# Side-chain swaps in a nanobody against a DUF7426 protein

The starting design was a nanobody (VHH) modelled against a DUF7426 domain-containing protein from Actinomycetes. All structures and outcomes here were computed, with the effect of each change inferred from a predicted complex rather than measured.

Target: MGAVDFAEWAAPGLELTFGGRTYVVQPPSVAAGRQILAAAIRGEVALGWVPGPVPPEVQEVLDSIGDNHPGLGRDVYEQMVADDVPQASIDRMAYYAVFYWARGREYATNLARLLWSTEGLSGGEKQGPKG

Starting design: QVQLQESGGGLVQPGGSLRLSCAASGYTSSIGQMSWVRQAPGEGREWVSAILLLLGTIYYADSVKGRFTIARDNVKNTLYLLMDSLKSDDTAVYYCARIEPVMSGFGLRVIWGQGTQVTVSS

Predicted starting complex, target first:
């Protein structure tokens, strides 16, 4: 009985529900956390929240990501693929997770609403030009 | 399918002025940013000025602050760079660039114009 069981106070996972299933993304490792922050900065540059370009030290971290999904983690990504979740939906959940871990739930949710709602800035493009 | 075309470059004496234009064609969204980027011979690209499209926030590099003015004409879909008090150090190819999110919101894309030469020489 010498160790303290910290499980009750451990950081909770991120729950993502799609297609009647719930995926629980675990809090990232330190290494994944660095990649997550870099991806969030890239996203903020792309969105026009901060001026470009992506700083060189951030770009080096981005280059280390390769084909991985640091926001979701390998296990959750592979489960989504095995469940035939559409690639576009996996991409959106991965992007959401990046901002969730980097900036928190409220920021990530507001950004998702901005990007992917029918009233969002990009939501009208699939319906064609409005004039 | 945004396409960018710069114009307005040329040869000018130190202390002179030029106005660069960047005509944008194709569909443009209200997110992302439009930028002026320059590259002097043998040097890397320097991001000189930007308009962050959602809020209209304007950025200038310290090297040009107070001398350059970026402006946008939404009716003509044209980005301008008014350059005053030009110095020999401003000699470069000037590019118009657009940074935007990839369609899914995953990653970014930079769309470049072809560039216009500005030469400041006596």
């Amino acid at each position: 009985m010498g160790a303290v069981d910290f499980a009750e106070w451990a950081a909770p996972g991120l729950e993502l529900t799609f297609g009647g299933r719930t995926y629980v993304v675990q809090p990232p490792s330190v290494a994944a956390g660095r990649q997550i922050l870099a991806a969030a900065i890239r996203g903020e540059v792309a969105l026009g929240w901060v001026p470009g370009p992506v700083p060189p030290e951030v770009q080096e971290v981005l280059d280390s990501i390769g084909d991985n999904h640091p926001g979701l983690g390998r296990d959750v990504y592979e489960q989504m693929v095995a469940d035939d979740v559409p690639q576009a939906s996996i991409d959106r959940m991965a992007y959401y997770a990046v901002f969730y871990w980097a900036r928190g739930r409220e920021y990530a949710t507001n950004l998702a609403r901005l990007l992917w709602s029918t009233e969002g800035l990009s939501g009208g493009e699939k319906q064609g030009p409005k004039g | 399918q945004v396409q960018l075309q710069e114009s307005g470059g040329g040869l000018v004496q130190p202390g002179g002025s030029l106005r660069l234009s960047c005509a944008a064609s194709g569909y443009t969204s209200s997110i992302g940013q439009m930028s002026w980027v320059r590259q002097a011979p043998g040097e890397g690209r320097e991001w000189v000025s930007a308009i962050l499209l959602l809020l209209g926030t304007i950025y200038y590099a310290d090297s040009v602050k107070g001398r350059f003015t970026i402006a946008r004409d939404n009716v003509k879909n044209t980005l301008y760079l008014l350059m005053d008090s030009l110095k020999s150090d401003d000699t470069a190819v000037y590019y118009c660039a657009r940074i935007e999110p990839v369609m899914s919101g995953f990653g970014l894309r930079v769309i470049w114009g072809q560039g216009t030469q500005v030469t400041v020489s006596s």

Residues are numbered sequentially along each chain, not by an antibody scheme. The nanobody sat over the end of a target helix and the loop that followed it. In the binder's CDR1, Gly32 made a backbone-to-backbone hydrogen bond with target Leu47, Gln33 hydrogen-bonded to the target backbone, and Ile31 rested on target Leu121. Leu52, Leu54 and Tyr59 of CDR2, together with framework Trp47, lined the target loop from Gly48 to Pro53. In CDR3, Ile99, Pro101 and Leu108 covered the helix around target Val45 and Ala46, while Phe106 reached target Tyr95. Every swap below was made in the binder, and the starting design served as the first lead.

1. Y27H+P101G changed Tyr27 in CDR1, which had no stable target contact, and Pro101 in CDR3, which lay against target Ala46. The mutant was predicted to bind far more weakly than the starting design. It could not be placed on the target with confidence. Glycine is flexible where proline is rigid, so CDR3 may have lost its shape, but either swap could have been responsible.

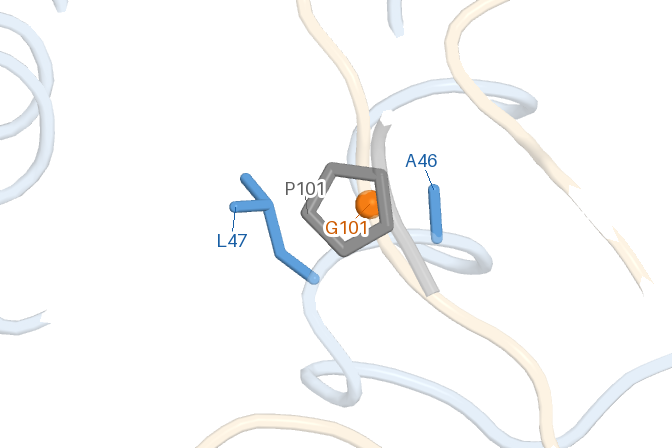
P101G is overlaid on the earlier pose near target Ala46 and Leu47, with the old side chain gray, the new residue orange and the target's residues blue. The close-ups each come from a single predicted structure, whose polar contacts are dashed; the text follows the consensus of the predictions, so the two can differ.

2. P101K put lysine in place of the same proline, the one resting on target Ala46. This swap alone was predicted to impair binding severely, and no reliable pose emerged. The proline ring probably offered both a fixed backbone bend and a compact nonpolar surface, neither of which a long, charged side chain supplies.

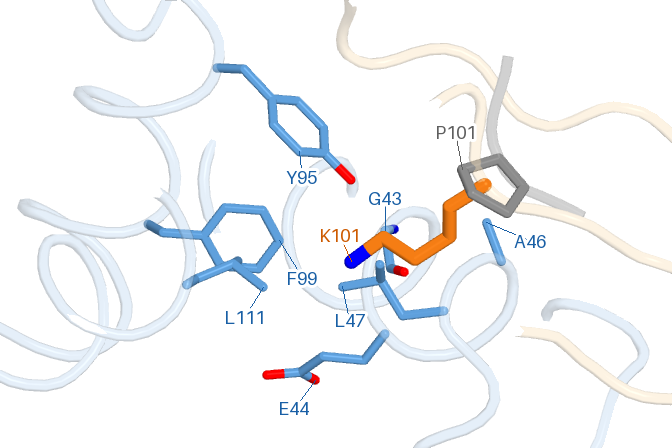
P101K is superimposed on the earlier pose among target residues including Glu44, Ala46, Leu47 and Tyr95.

3. Y27E introduced glutamate at binder position 27, where tyrosine had made no lasting contact with the target. Predicted binding was much weaker, and the arrangement of the complex became uncertain. The starting contacts did not explain this. The tyrosine may have supported the shape of CDR1, and a negative charge may also have been unwelcome near target Glu125.

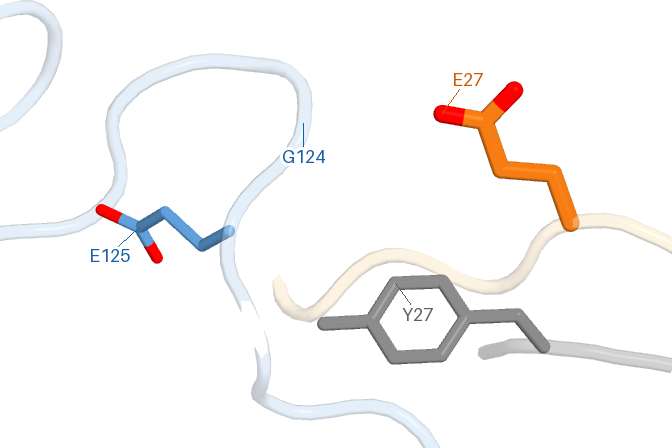
Y27E is shown with target Gly124 and Glu125.

4. Q33F+L52Y placed aromatic rings in CDR1 and CDR2. Gln33 had hydrogen-bonded to the backbone of target Val45, Val50 and Gly52 and touched Pro51, while Leu52 had nestled against target Gly48, Val50 and Pro51. The pair was predicted to impair binding greatly and gave no dependable pose. A phenylalanine side chain cannot replace the amide's hydrogen bonds, and tyrosine may have been too large beside the loop, although the two effects were not separated.

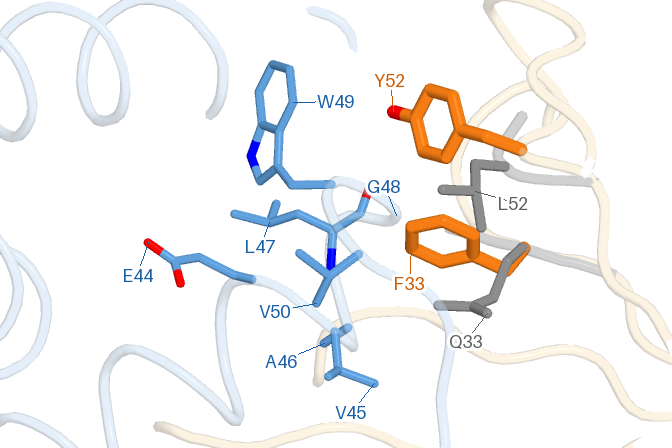
Q33F+L52Y is laid onto the earlier pose beside the target stretch from Glu44 to Val50.

5. G105L+G107Y added side chains to two CDR3 glycines. Gly105 had only grazed target Tyr95, and Gly107 had brushed target Arg42 and Ala46. The mutant was predicted to bind far more weakly, with no clear placement on the target. One possibility was that position 107 lacked room for a ring or needed glycine's backbone freedom, but the double swap could not establish this.

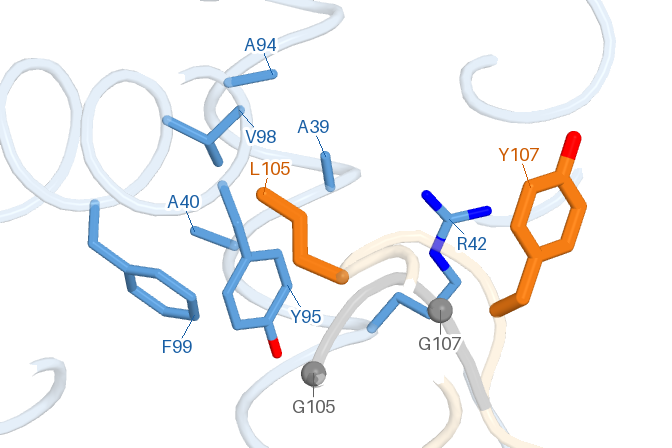
G105L+G107Y is overlaid on the earlier pose near target Ala39, Arg42, Tyr95 and Phe99.

6. Q33L+Y59F exchanged the glutamine that bonded to the target backbone and the CDR2 tyrosine that leaned on target Pro51. A large loss of binding was predicted, and the complex had no trustworthy pose. Both swaps roughly preserved size while removing polar groups. The loss of Gln33's hydrogen bonds was a plausible cause, though a role for the Tyr59 hydroxyl could not be excluded.

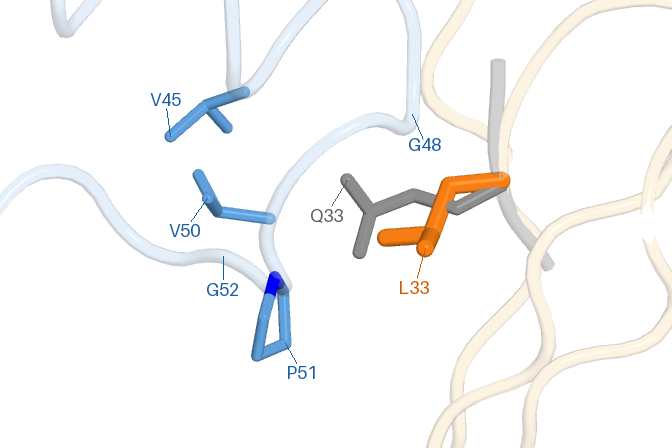
Q33L is set on the earlier pose with target Val45, Val50, Pro51 and Gly52.

7. L52I+M103Y altered Leu52, which lay along target Gly48, Val50 and Pro51, and CDR3 Met103, which had no consistent partner on the target. Together the swaps were predicted to impair binding sharply. No pose was secure enough to reveal new contacts. Isoleucine branches closer to the backbone than leucine and may have fitted the loop poorly, or the tyrosine may have disturbed CDR3.

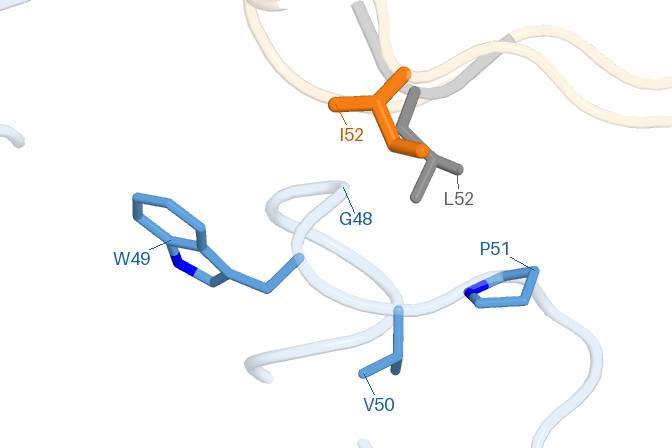
L52I is superimposed on the earlier pose beside target Gly48, Trp49, Val50 and Pro51.

8. L55Y+E100I replaced Leu55 in CDR2, which made no regular target contact, and Glu100 in CDR3, which only skimmed target Ala46. This mutant was predicted to bind much more weakly and could not be positioned reliably. Such sparse contacts offered no explanation, although either residue might have helped to hold the binder's own loops in shape.

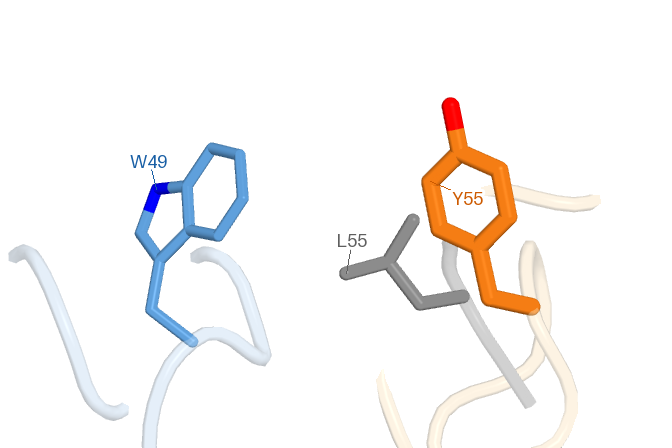
L55Y is laid onto the earlier pose near target Trp49.

9. G105Y+F106M changed neighbors in CDR3, where Gly105 had lightly touched target Tyr95 and Phe106 had packed against it. The mutant was predicted to bind more tightly and became the current lead, so both swaps were carried forward. Met106 lay against target Ala94 and Tyr95 and made a backbone hydrogen bond to target Arg42, whereas Tyr105 found no steady partner. Flexible methionine may have let the loop settle where a rigid ring could not, but neither swap was tested alone.

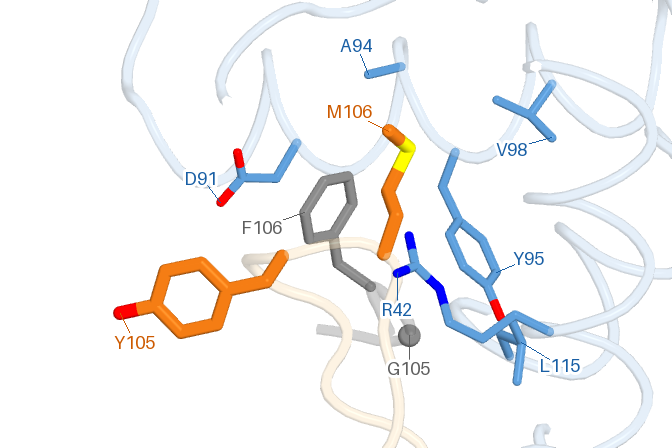
G105Y+F106M is shown with target residues including Arg42, Ala94 and Tyr95.

10. L52Y+L108S replaced two binder leucines, Leu52 on the target loop around Val50 and Leu108 against Arg42, Val45 and Ala46 of the target helix. Binding was predicted to be far weaker than for the current lead, and no convincing pose was found. Small, polar serine would cover less of the helix, while tyrosine might crowd the loop. Either could have accounted for the loss.

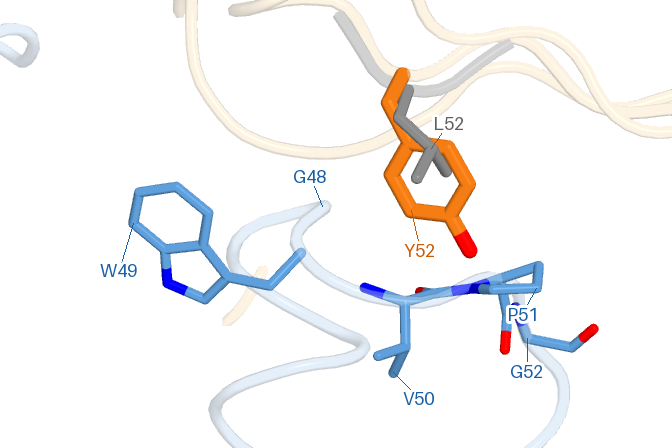
L52Y is overlaid on the earlier pose along the target loop from Gly48 to Gly52.

11. Q33Y+L52T changed the glutamine that bonded to the target backbone and the leucine that shared target Pro51 with it. The combination was predicted to impair binding heavily, leaving the nanobody's position unresolved. Tyrosine can form hydrogen bonds, but its hydroxyl probably could not reproduce the geometry of the amide. Threonine may also have been too short to reach the loop.

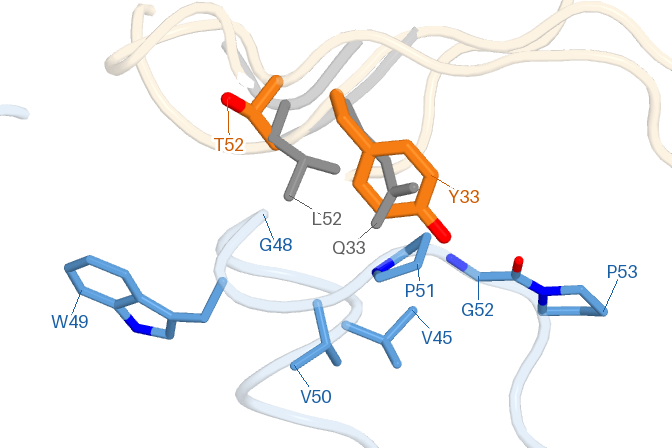
Q33Y+L52T is placed on the earlier pose with target Val45 and the loop from Gly48 to Pro53.

12. P101N put a small polar side chain where the binder's proline had met target Ala46. The mutant was predicted to bind far more weakly than the current lead and had no well-defined pose. Asparagine thus fared like lysine, and like glycine in its double mutant. Such different replacements suggested that losing proline itself was the problem.

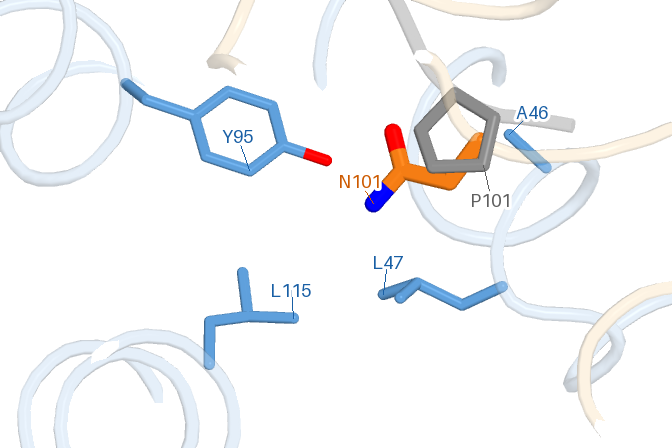
P101N is shown with target Ala46, Leu47, Tyr95 and Leu115.

13. L54I+I99L exchanged isomers at Leu54 in CDR2, which touched target Trp49, and Ile99 in CDR3, which touched target Val45. Predicted binding was essentially unchanged, and the current lead was kept. Ile54 still met target Trp49, Leu99 only brushed target Val45, Ala46 and Gly52, and binder Trp47 picked up a contact with target Gly52. Keeping size and nonpolar character was apparently enough for this pair.

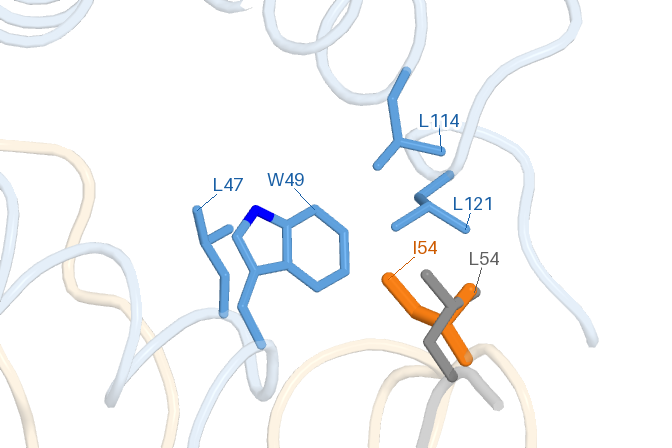
L54I is shown beside target Leu47, Trp49, Leu114 and Leu121.

14. I31L+L52V altered Ile31 in CDR1, which rested on target Leu121, and Leu52, which fitted against target Gly48, Val50 and Pro51. The swaps were predicted to impair binding severely, and no credible pose remained. Every mutant that replaced Leu52 had fared badly, whether with tyrosine, isoleucine, threonine or valine. This suggested a need for leucine's particular shape, although each had carried a second swap.

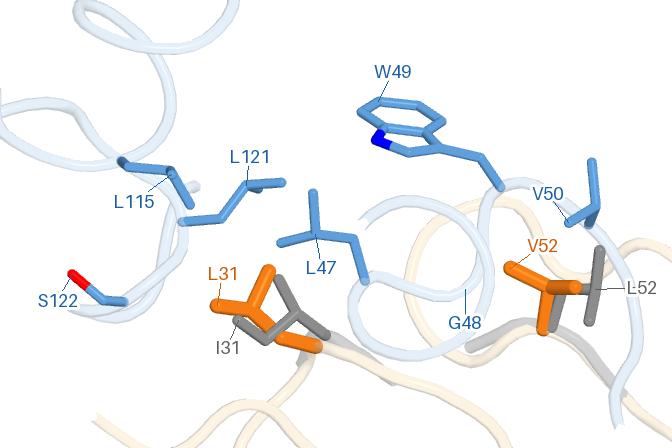
I31L+L52V is superimposed on the earlier pose near target Gly48, Trp49, Val50 and Leu121.

15. M103L+S104R changed two CDR3 residues, Met103, which had no persistent target contact, and Ser104, which just reached target Asp91. The pair was predicted to improve binding, and both swaps joined the current lead. Leu103 packed against target Tyr95, while Arg104 lay along target Gln87 and Asp91 and formed a salt bridge with the aspartate. The pose also shifted. Binder Tyr105 gained a backbone hydrogen bond to target Arg42 and a contact with target His69, and binder Met106 traded target Ala94 for Ala39. Charge pairing and added nonpolar contact may both have helped, but their shares could not be separated.

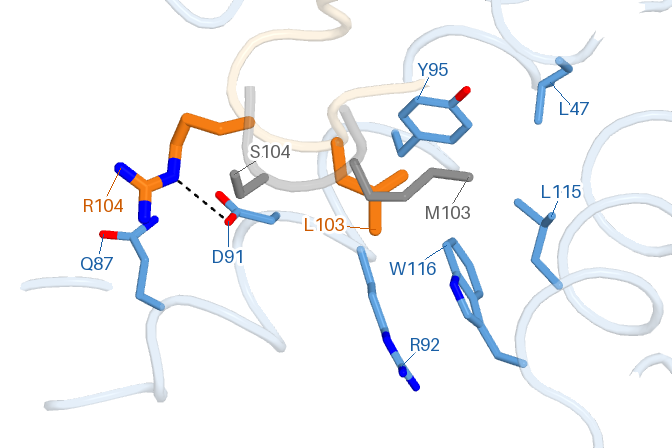
M103L+S104R is shown with target residues including Gln87, Asp91, Arg92 and Tyr95.

16. L54Y introduced an aromatic ring at CDR2 Leu54, which in the current lead touched target Trp49 and Leu114. The mutant was predicted to bind more tightly, and the swap was carried forward. Tyr54 kept the same partners, while binder Tyr27 came into contact with target Glu125. A broad ring probably covered the tryptophan and leucine better than an aliphatic side chain, consistent with the lack of gain in the mutant carrying Ile54.

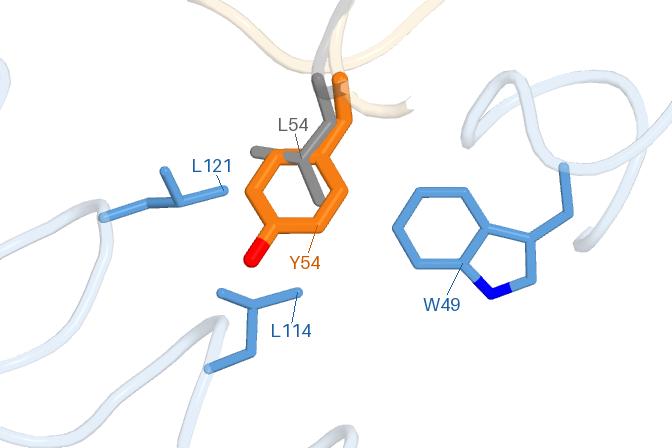
L54Y is shown against target Trp49, Leu114 and Leu121.

17. V102T replaced a methyl group with a hydroxyl at CDR3 Val102, which had no sustained contact with the target. The swap was predicted to impair binding greatly and was not kept. Thr102 made no steady contact either, but binder Leu103 lost its packing against target Asp91 and Arg92. Binder Tyr27 also left target Glu125, while Tyr54 gained target Lys126. The effect seemed indirect, perhaps because valine had helped to brace CDR3 within the nanobody.

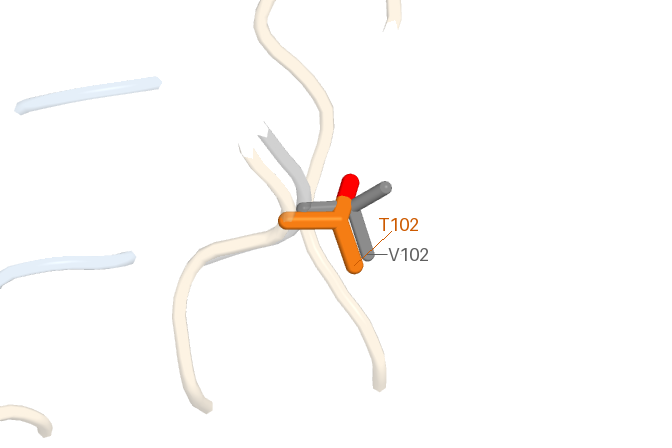
V102T is shown with no target residue close enough to be drawn.

18. G107K+L108R put positive charges into CDR3, where Gly107 had grazed target Arg42 and Ala46 and Leu108 had covered target Arg42, Val45 and Ala46. The mutant was predicted to bind far more weakly than the current lead, and its placement was uncertain. Repulsion from target Arg42, crowding at binder position 107 and the loss of leucine's packing were all plausible causes.

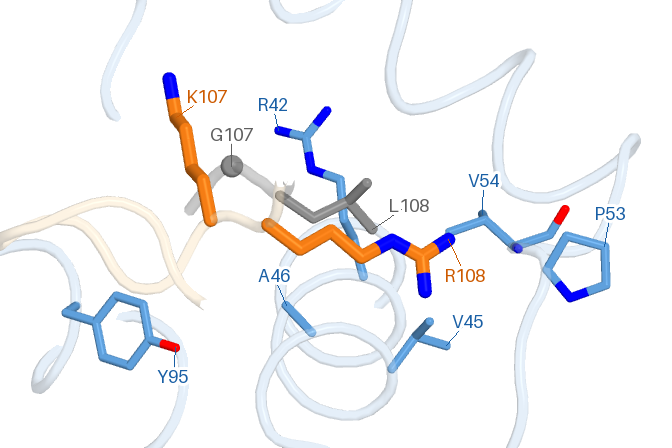
G107K+L108R is overlaid on the earlier pose near target Arg42, Val45, Ala46 and Pro53.

The best design overall was mutant 16, which carried L54Y+M103L+S104R+G105Y+F106M. It was predicted to bind far more tightly than the starting design, although its modelled interface was only moderately confident.

Final design: QVQLQESGGGLVQPGGSLRLSCAASGYTSSIGQMSWVRQAPGEGREWVSAILLYLGTIYYADSVKGRFTIARDNVKNTLYLLMDSLKSDDTAVYYCARIEPVLRYMGLRVIWGQGTQVTVSS

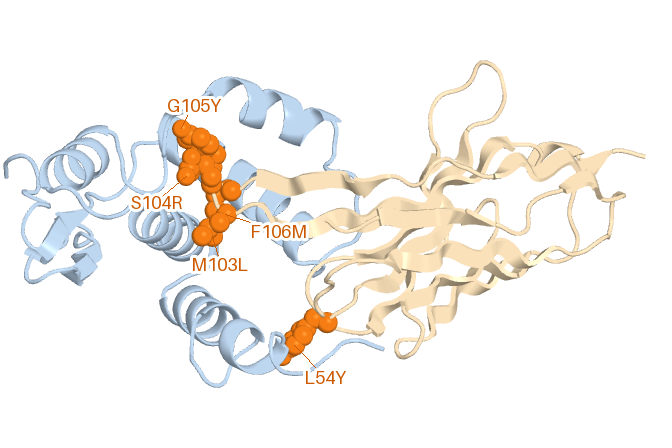
The whole final complex is shown with the target pale blue, the binder pale orange and the side chains that differ from the start as orange spheres.

The predictions favored a binder that fitted closely around the target's helix end and loop, from Arg42 to Pro53. On the binder, this meant the Gly32 backbone and Gln33 amide for hydrogen bonds, a rigid proline at 101, and leucines at 52 and 108, with further packing from Ile31, Trp47, Tyr59 and Ile99. Among these, only Pro101 was tested by single swaps. Around that core, the predictions favored tyrosine at 54 against target Trp49 and Leu114. From paired swaps, they also favored leucine at 103 and methionine at 106 on target Tyr95, arginine at 104 opposite target Asp91, and tyrosine at 105 near target His69.

The predictions disfavored mutants that removed the amide at binder position 33, reshaped Leu52, put a large side chain at 107, or made 108 polar or charged. They also disfavored glutamate at 27 and threonine at 102, so a residue with no steady target contact was not necessarily free to change.